# Nanobody substitutions against a Streptomyces acyl carrier protein

The target is an acyl carrier protein from Streptomyces: MSEHSESYDTVVSVLVGKFQFVRDDLSPEVTVEEVGLDSLGRAEFALCLRQETGVAQDEDGLTGESTLADVARALAS

The starting nanobody, numbered sequentially along its chain: QVQLQESGGGLVEAGGSLRLSCLGSGLISSLRIVGWFRQAPGKEREFVASIMTSTGTTNYADSVKGRFTISRDNAKNTVYLQMSSLKPEDTAVYYCAGRRLGSPSVWGQGTQVTVSS

Co-folded model of the target and the binder:
């Protein structure tokens, strides 16, 4: 869906721009843990997403099992 | 290489308060984020609170929101967790962690907090 595609582009942009991950290594199916974020890295990621989008994230942060598609879906909510 | 050391844990009655400190051996400002996590016996380590060092932006787990406050004092090279309205459910080992861009997190050794009913 186009809203999820726009949200997904934002997720990728944050990971590349703020965390310096390689764009070609990212896909909707990869988990946050597989990308290489531990629990503190996930907390940082959630804050970066809030700063970029203004969308509040859950206070418990993202789980390592969340896919990048899952993260994008949460932003679209 | 920054090393983190927690202090301030102890035994406190329910409804009471404690302040935890996380002191860096190197500059905490070199870390992008500092956070507090906790682990109760038999449970997974869970997020409590975090602070972005450059902006001061904070985040809290739902279970502690309104009761705990994370803050930073650059002059003392220390991050604090002020805990109030403590409950027996808050009993855990509390860990401080910090993360630089592109590096794995560094973790302190933990400080025990025990809340008696």
């Amino acid at each position: 869906m186009s809203e999820h595609s726009e949200s997904y582009d934002t997720v990728v942009s944050v990971l590349v721009g703020k965390f310096q991950f390689v764009r070609d290594d990212l896909s909707p199916e990869v988990t946050v843990e597989e990308v290489g974020l531990d629990s503190l890295g996930r907390a940082e990621f959630a804050l970066c997403l809030r700063q970029e989008t203004g969308v509040a994230q859950d206070e418990d942060g993202l789980t390592g099992e969340s896919t990048l598609a899952d993260v994008a879906r949460a932003l679209a909510s | 290489q920054v090393q983190l050391q927690e202090s301030g844990g102890g035994l406190v009655e329910a409804g009471g308060s404690l302040r935890l400190s996380c002191l860096g051996s190197g500059l905490i400002s070199s870390l992008r984020i500092v956070g507090w996590f906790r682990q109760a016996p038999g449970k997974e380590r869970e997020f409590v609170a975090s602070i972005m060092t450059s902006t001061g932006t904070t985040n809290y787990a739902d279970s502690v929101k309104g009761r705990f406050t994370i803050s930073r004092d650059n002059a003392k090279n220390t991050v604090y967790l002020q805990m109030s309205s403590l409950k027996p459910e808050d009993t855990a080992v509390y860990y401080c962690a910090g993360r630089r861009l592109g590096s794995p997190s560094v973790w302190g050794q933990g400080t025990q907090v025990t809340v008696s009913s």

All structures here are predicted, and every statement about binding is computed from their interfaces rather than measured.

## 1. T57D

Binder T57, in CDR2, only grazes target L47, R50 and Q51. With aspartate there, predicted affinity is higher, and T57D enters the working design. D57 still makes only faint contact with target L47 and R50, while binder S105 gains a backbone hydrogen bond to target D38. A negative charge near the target's R50 is plausibly favorable, although no salt bridge appears in this model.

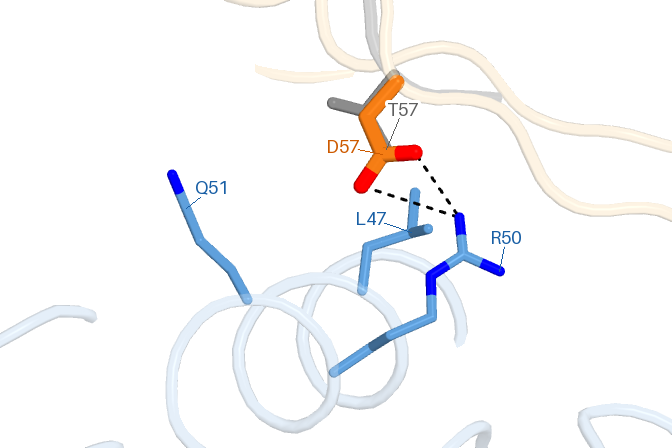
T57D beside target L47, R50 and Q51, with the old side chain gray, the new one orange and target residues blue. These views use one predicted model apiece and draw its polar contacts as dashes; some don't hold up in repeat predictions, and the text doesn't count them.

## 2. I33F

This substitution puts phenylalanine in place of CDR1 residue I33, which rests against L40, A43 and E44 on a target helix. It is expected to hurt, so I33 stays. The ring reaches the same residues, but binder R32 and M52 lose their packing against target E44, and binder T58 loses its backbone hydrogen bond to target R50. New contacts from binder A97 to target L40 and binder W107 to target D38 apparently fail to compensate. The extra bulk probably unsettles the neighboring fit.

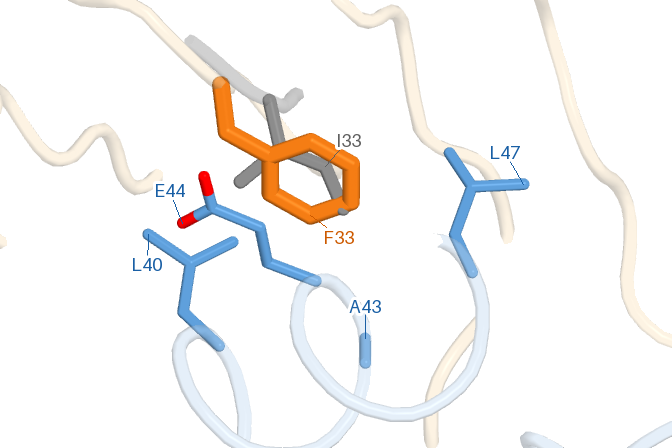
I33F with target L40, A43, E44 and L47.

## 3. M52F and D57T

In CDR2, M52 lies against target E44 and L47 and becomes phenylalanine, while D57, just brushing target L47 and R50, returns to threonine. Predicted affinity is much lower, and neither substitution is kept. The nanobody cannot be placed reliably, so there are no new contacts to read. Since the starting design forms an interface with T57, suspicion falls mainly on the rigid ring at position 52.

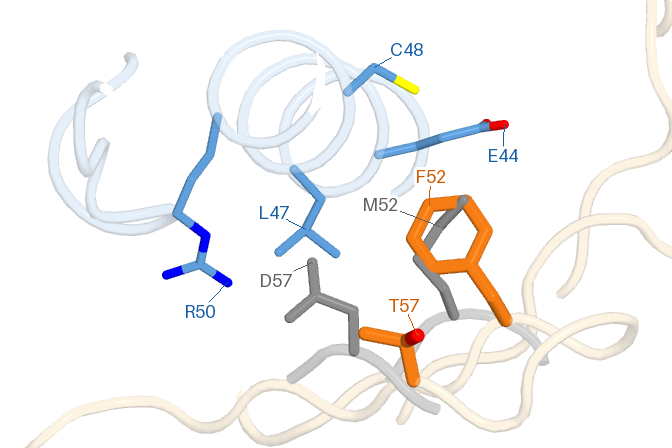
M52F and D57T near target E44, L47, C48 and R50.

## 4. R99Y

Tyrosine replaces R99 in CDR3, an arginine that lies across target F19, L40 and G41 and forms a salt bridge with target E44. The change is expected to hurt badly, and R99 is retained. No dependable binding orientation emerges. Arginine offers a long, flexible stem for packing and a charged tip for the glutamate, and tyrosine likely cannot fill both roles.

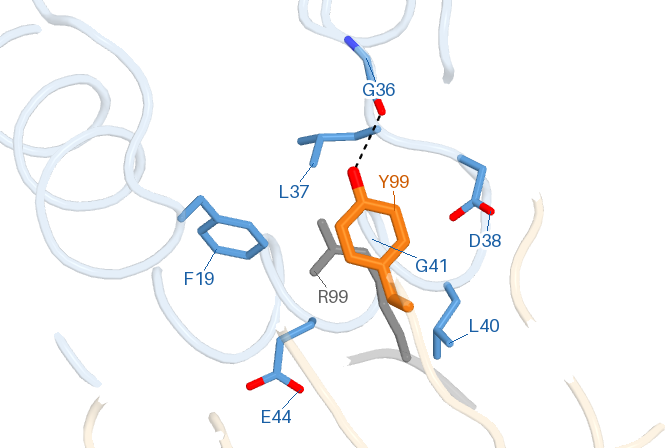
R99Y among target residues including F19, L40, G41 and E44.

## 5. L101F

Further along CDR3, L101 sits against target F19 and Q20. Exchanging it for phenylalanine lowers predicted affinity, so the working design keeps leucine. F101 still meets target Q20 but trades F19 for K18, and the backbone hydrogen bond from binder S105 to target D38 disappears. Leucine seems the better shape for reaching the target's hydrophobic F19.

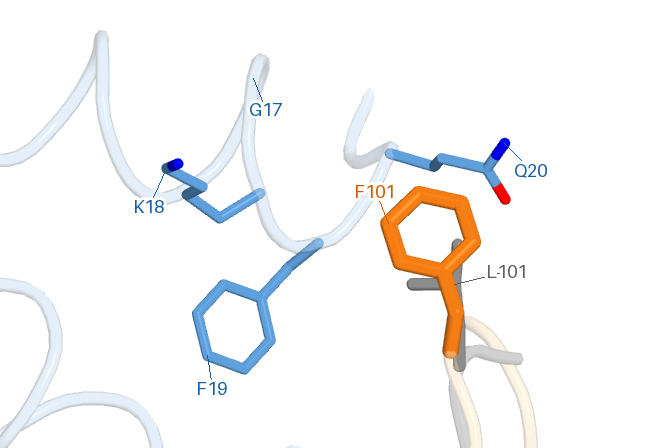
L101F next to target G17, K18, F19 and Q20.

## 6. R99L

Here leucine takes over from binder R99, with its packing against target F19, L40 and G41 and its salt bridge to target E44. Predicted affinity is far lower, and the variant is dropped. The modelled complex is too uncertain to interpret. With both an aromatic and an aliphatic replacement faring poorly, the likely lesson is that hydrophobic surface cannot stand in for arginine's charge and reach.

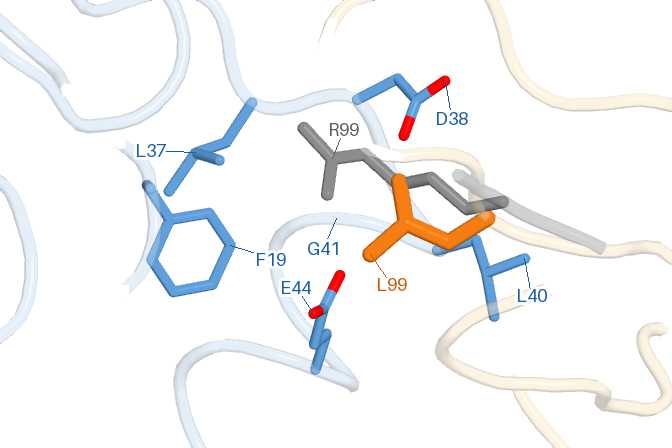
R99L laid onto the earlier design's pose, with target F19, L40, G41 and E44.

## 7. N59H

Binder N59, in CDR2, contacts target L47 and E59 and hydrogen bonds to that glutamate. Histidine in its place is expected to hurt and is not carried forward. H59 touches the same residues without the hydrogen bond, and binder S105 loses its backbone bond to target D38. The ring appears to give up a polar interaction while supplying nothing in exchange.

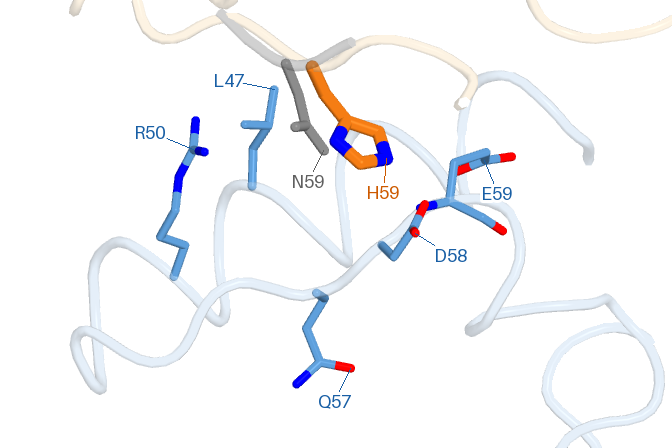
Binder N59H with target L47, R50 and E59.

## 8. I33V and M52L

Binder I33, against target L40, A43 and E44, shrinks to valine, and binder M52, against target E44 and L47, becomes leucine. Together they give higher predicted affinity, and both join the working design. V33 keeps target L40 and E44, while L52 keeps only target L47. The contacts alone don't explain the gain. Shorter hydrophobic side chains may let the helix settle more comfortably, but neither substitution can be credited separately.

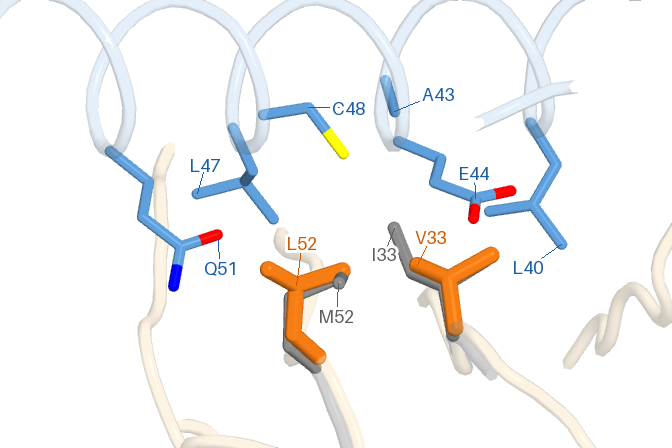
I33V and M52L facing target L40, A43, E44 and L47.

## 9. L52G and T58V

This CDR2 variant changes L52, which leans on target L47, to glycine, and T58, which has a backbone hydrogen bond to target R50, to valine. The pair is expected to hurt severely and is set aside. The prediction settles on no trustworthy arrangement. Glycine removes a hydrophobic contact and may loosen the loop, while valine could alter the local backbone geometry. Either or both could be responsible.

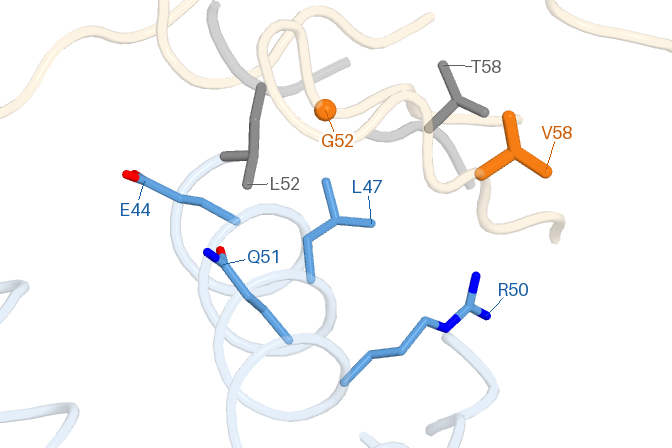
L52G and T58V with target E44, L47, R50 and Q51.

## 10. T55D

CDR2 residue T55 makes only glancing contact with target Q51. Predicted affinity is higher with aspartate, so T55D is carried forward. D55 now hydrogen bonds to the target's Q51. A carboxylate is a good acceptor for a glutamine amide, and turning a loose contact into a specific one probably accounts for the improvement.

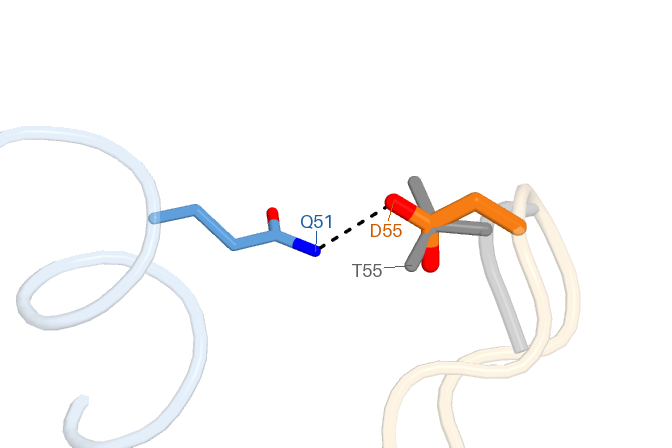
T55D beside target Q51.

## 11. S50I and G98Q

Binder S50 in CDR2, lightly touching target A43 and L47, becomes isoleucine, and G98 in CDR3, at the fringe of target L40, becomes glutamine. Predicted affinity is essentially unchanged, and the working design stays as it is.

I50 packs against target A43 and L47, while Q98 remains marginal. Binder A97 picks up target L40, binder W107 hydrogen bonds to target D38, and binder R99 bonds to the backbone of target K18. However, binder R32 loses its own bond to that backbone, along with its packing and salt bridge at target E44. The gains and losses seem to cancel.

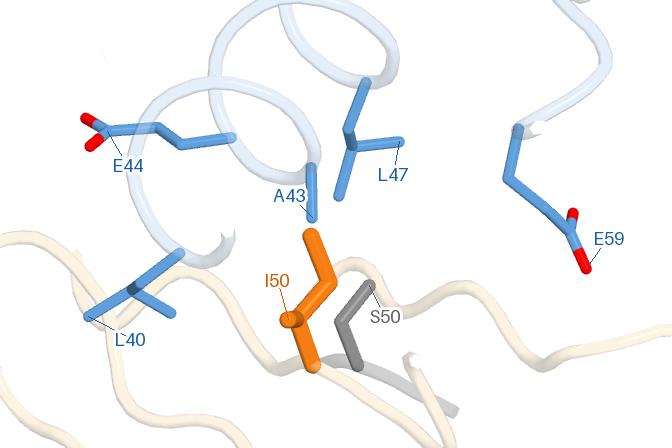
S50I with target residues including L40, A43, E44 and L47.

## 12. V33I and D57T

Two binder positions revert to their starting residues. V33 contacts target L40 and E44, and D57 by now forms a salt bridge with target R50 and a hydrogen bond with target Q51. Restoring isoleucine and threonine makes predicted affinity much lower, so V33 and D57 remain. I33 regains target A43, but T57 merely skims target L47, R50 and Q51. Losing the aspartate's polar interactions is a plausible cause, though this variant does not separate the substitutions.

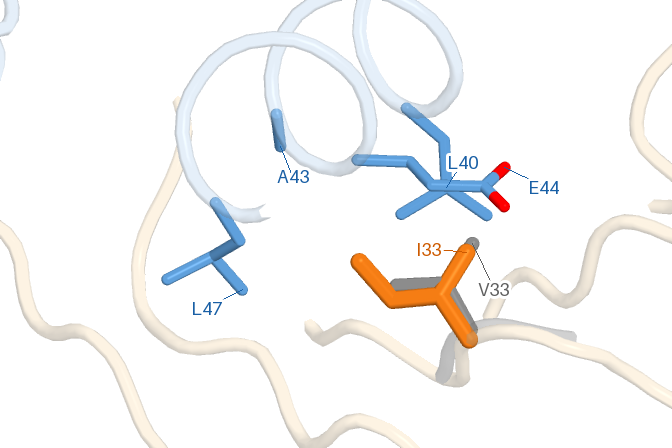
V33I against target L40, A43, E44 and L47.

## 13. G98F and R99F

Phenylalanines replace binder G98, which hardly reaches target L40, and binder R99, which covers target F19, L40 and G41 and pairs with target E44. This is expected to hurt greatly, and neither is adopted.

The nanobody shifts on the target. F98 remains peripheral, while F99 spreads over target F19, G36, L37, D38, L40 and G41, and binder F47 meets target L47. Binder R32 leaves target K18 and E44 for target Q20 and the F19 backbone. Neither position 32 nor 99 now forms a salt bridge with the target's E44, a loss that broader packing apparently cannot offset.

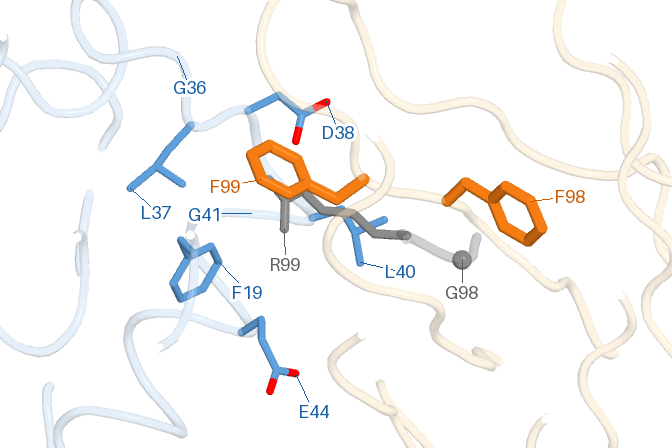
G98F and R99F with target F19, G36, L37, D38, L40, G41 and E44.

## 14. S105G

In CDR3, S105 hydrogen bonds to target D38 through both side chain and backbone, and rests against target L40. With glycine, predicted affinity is far lower, so serine stays. G105 loses the bonds to target D38 and scarcely contacts target L40, and binder D57 also loses its hydrogen bond to target Q51. Serine likely anchors this end of the loop, whereas glycine lacks the hydroxyl and adds flexibility.

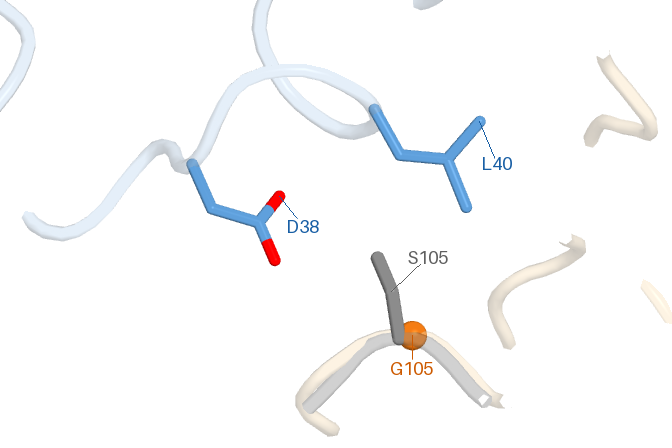
S105G near target D38 and L40.

## 15. G98D

Aspartate goes in at binder G98, whose contact with target L40 is minimal. The substitution is expected to hurt a great deal and is discarded. There is no reliable complex to inspect. Glutamine is tolerated here alongside S50I, so size alone is an unlikely explanation. A negative charge may be poorly suited beside the target's hydrophobic L40, with acidic D38 and E44 in the vicinity.

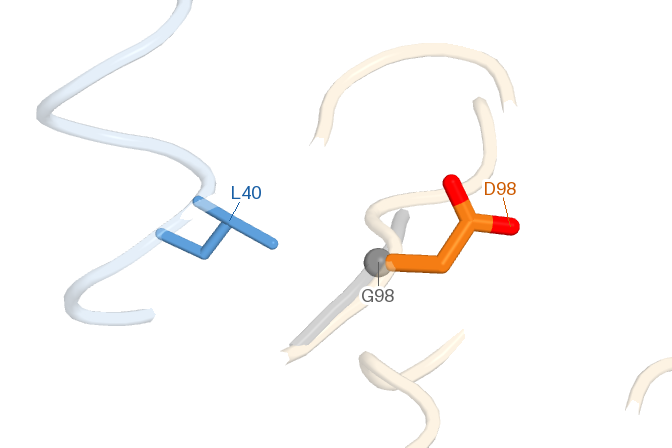
G98D laid onto the earlier design's pose, with target L40.

## 16. N59D

Binder N59, which touches target L47 and hydrogen bonds to target E59, becomes the similarly shaped aspartate. This is expected to help, and N59D enters the working design. D59 holds on to target L47, leaves target E59 and forms a salt bridge with target R50. Unlike histidine, it replaces the lost hydrogen bond with a charge pair, which probably explains the difference.

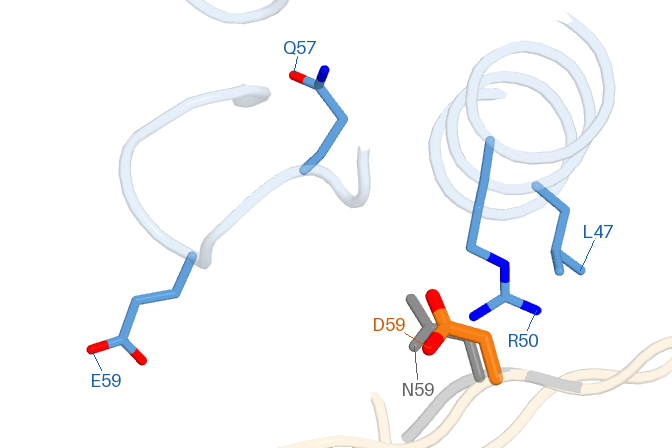
Binder N59D with target L47, R50, Q57 and E59.

## What this target wants from a binder

The best design overall carries I33V, M52L, T55D, T57D and N59D. Its predicted affinity is much higher than the starting nanobody's, and its interface is modelled with confidence.

Final sequence: QVQLQESGGGLVEAGGSLRLSCLGSGLISSLRVVGWFRQAPGKEREFVASILTSDGDTDYADSVKGRFTISRDNAKNTVYLQMSSLKPEDTAVYYCAGRRLGSPSVWGQGTQVTVSS

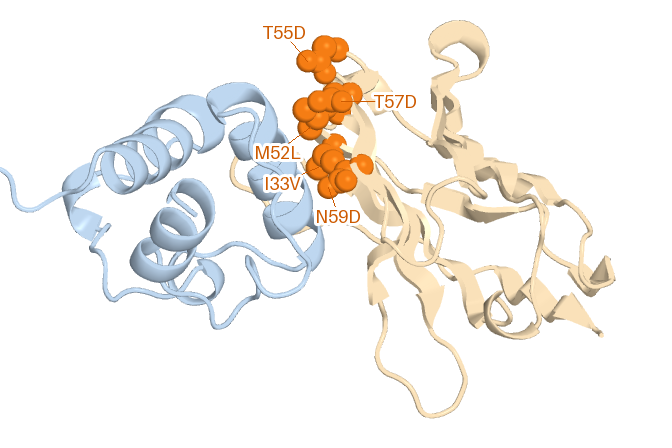
The whole final complex, with the target pale blue, the binder pale orange and side chains that differ from the start as orange spheres.

The predictions favor a hydrophobic center with matched charges on either side. In the center, binder V33 and L52, with framework F37 and F47, cover the target helix at L40, A43 and L47. Compact aliphatic side chains do best at 33 and 52, although that gain comes from a paired substitution.

On one side, the predictions favor acidic CDR2 residues at 55, 57 and 59 facing target R50 and Q51, alongside the backbone bond from binder T58. On the other, they favor keeping binder R99 and R32 paired with target E44, binder S105 bonded to target D38, and binder L101 against target F19 and Q20.

On the binder, they argue against aromatic rings at 33, 59 and 101, and probably at 52, as well as aspartate at 98 and glycine at 105. Glycine at 52 is also suspect, though it appears only with T58V. Above all, they disfavor trading the charge of R99 for hydrophobic bulk.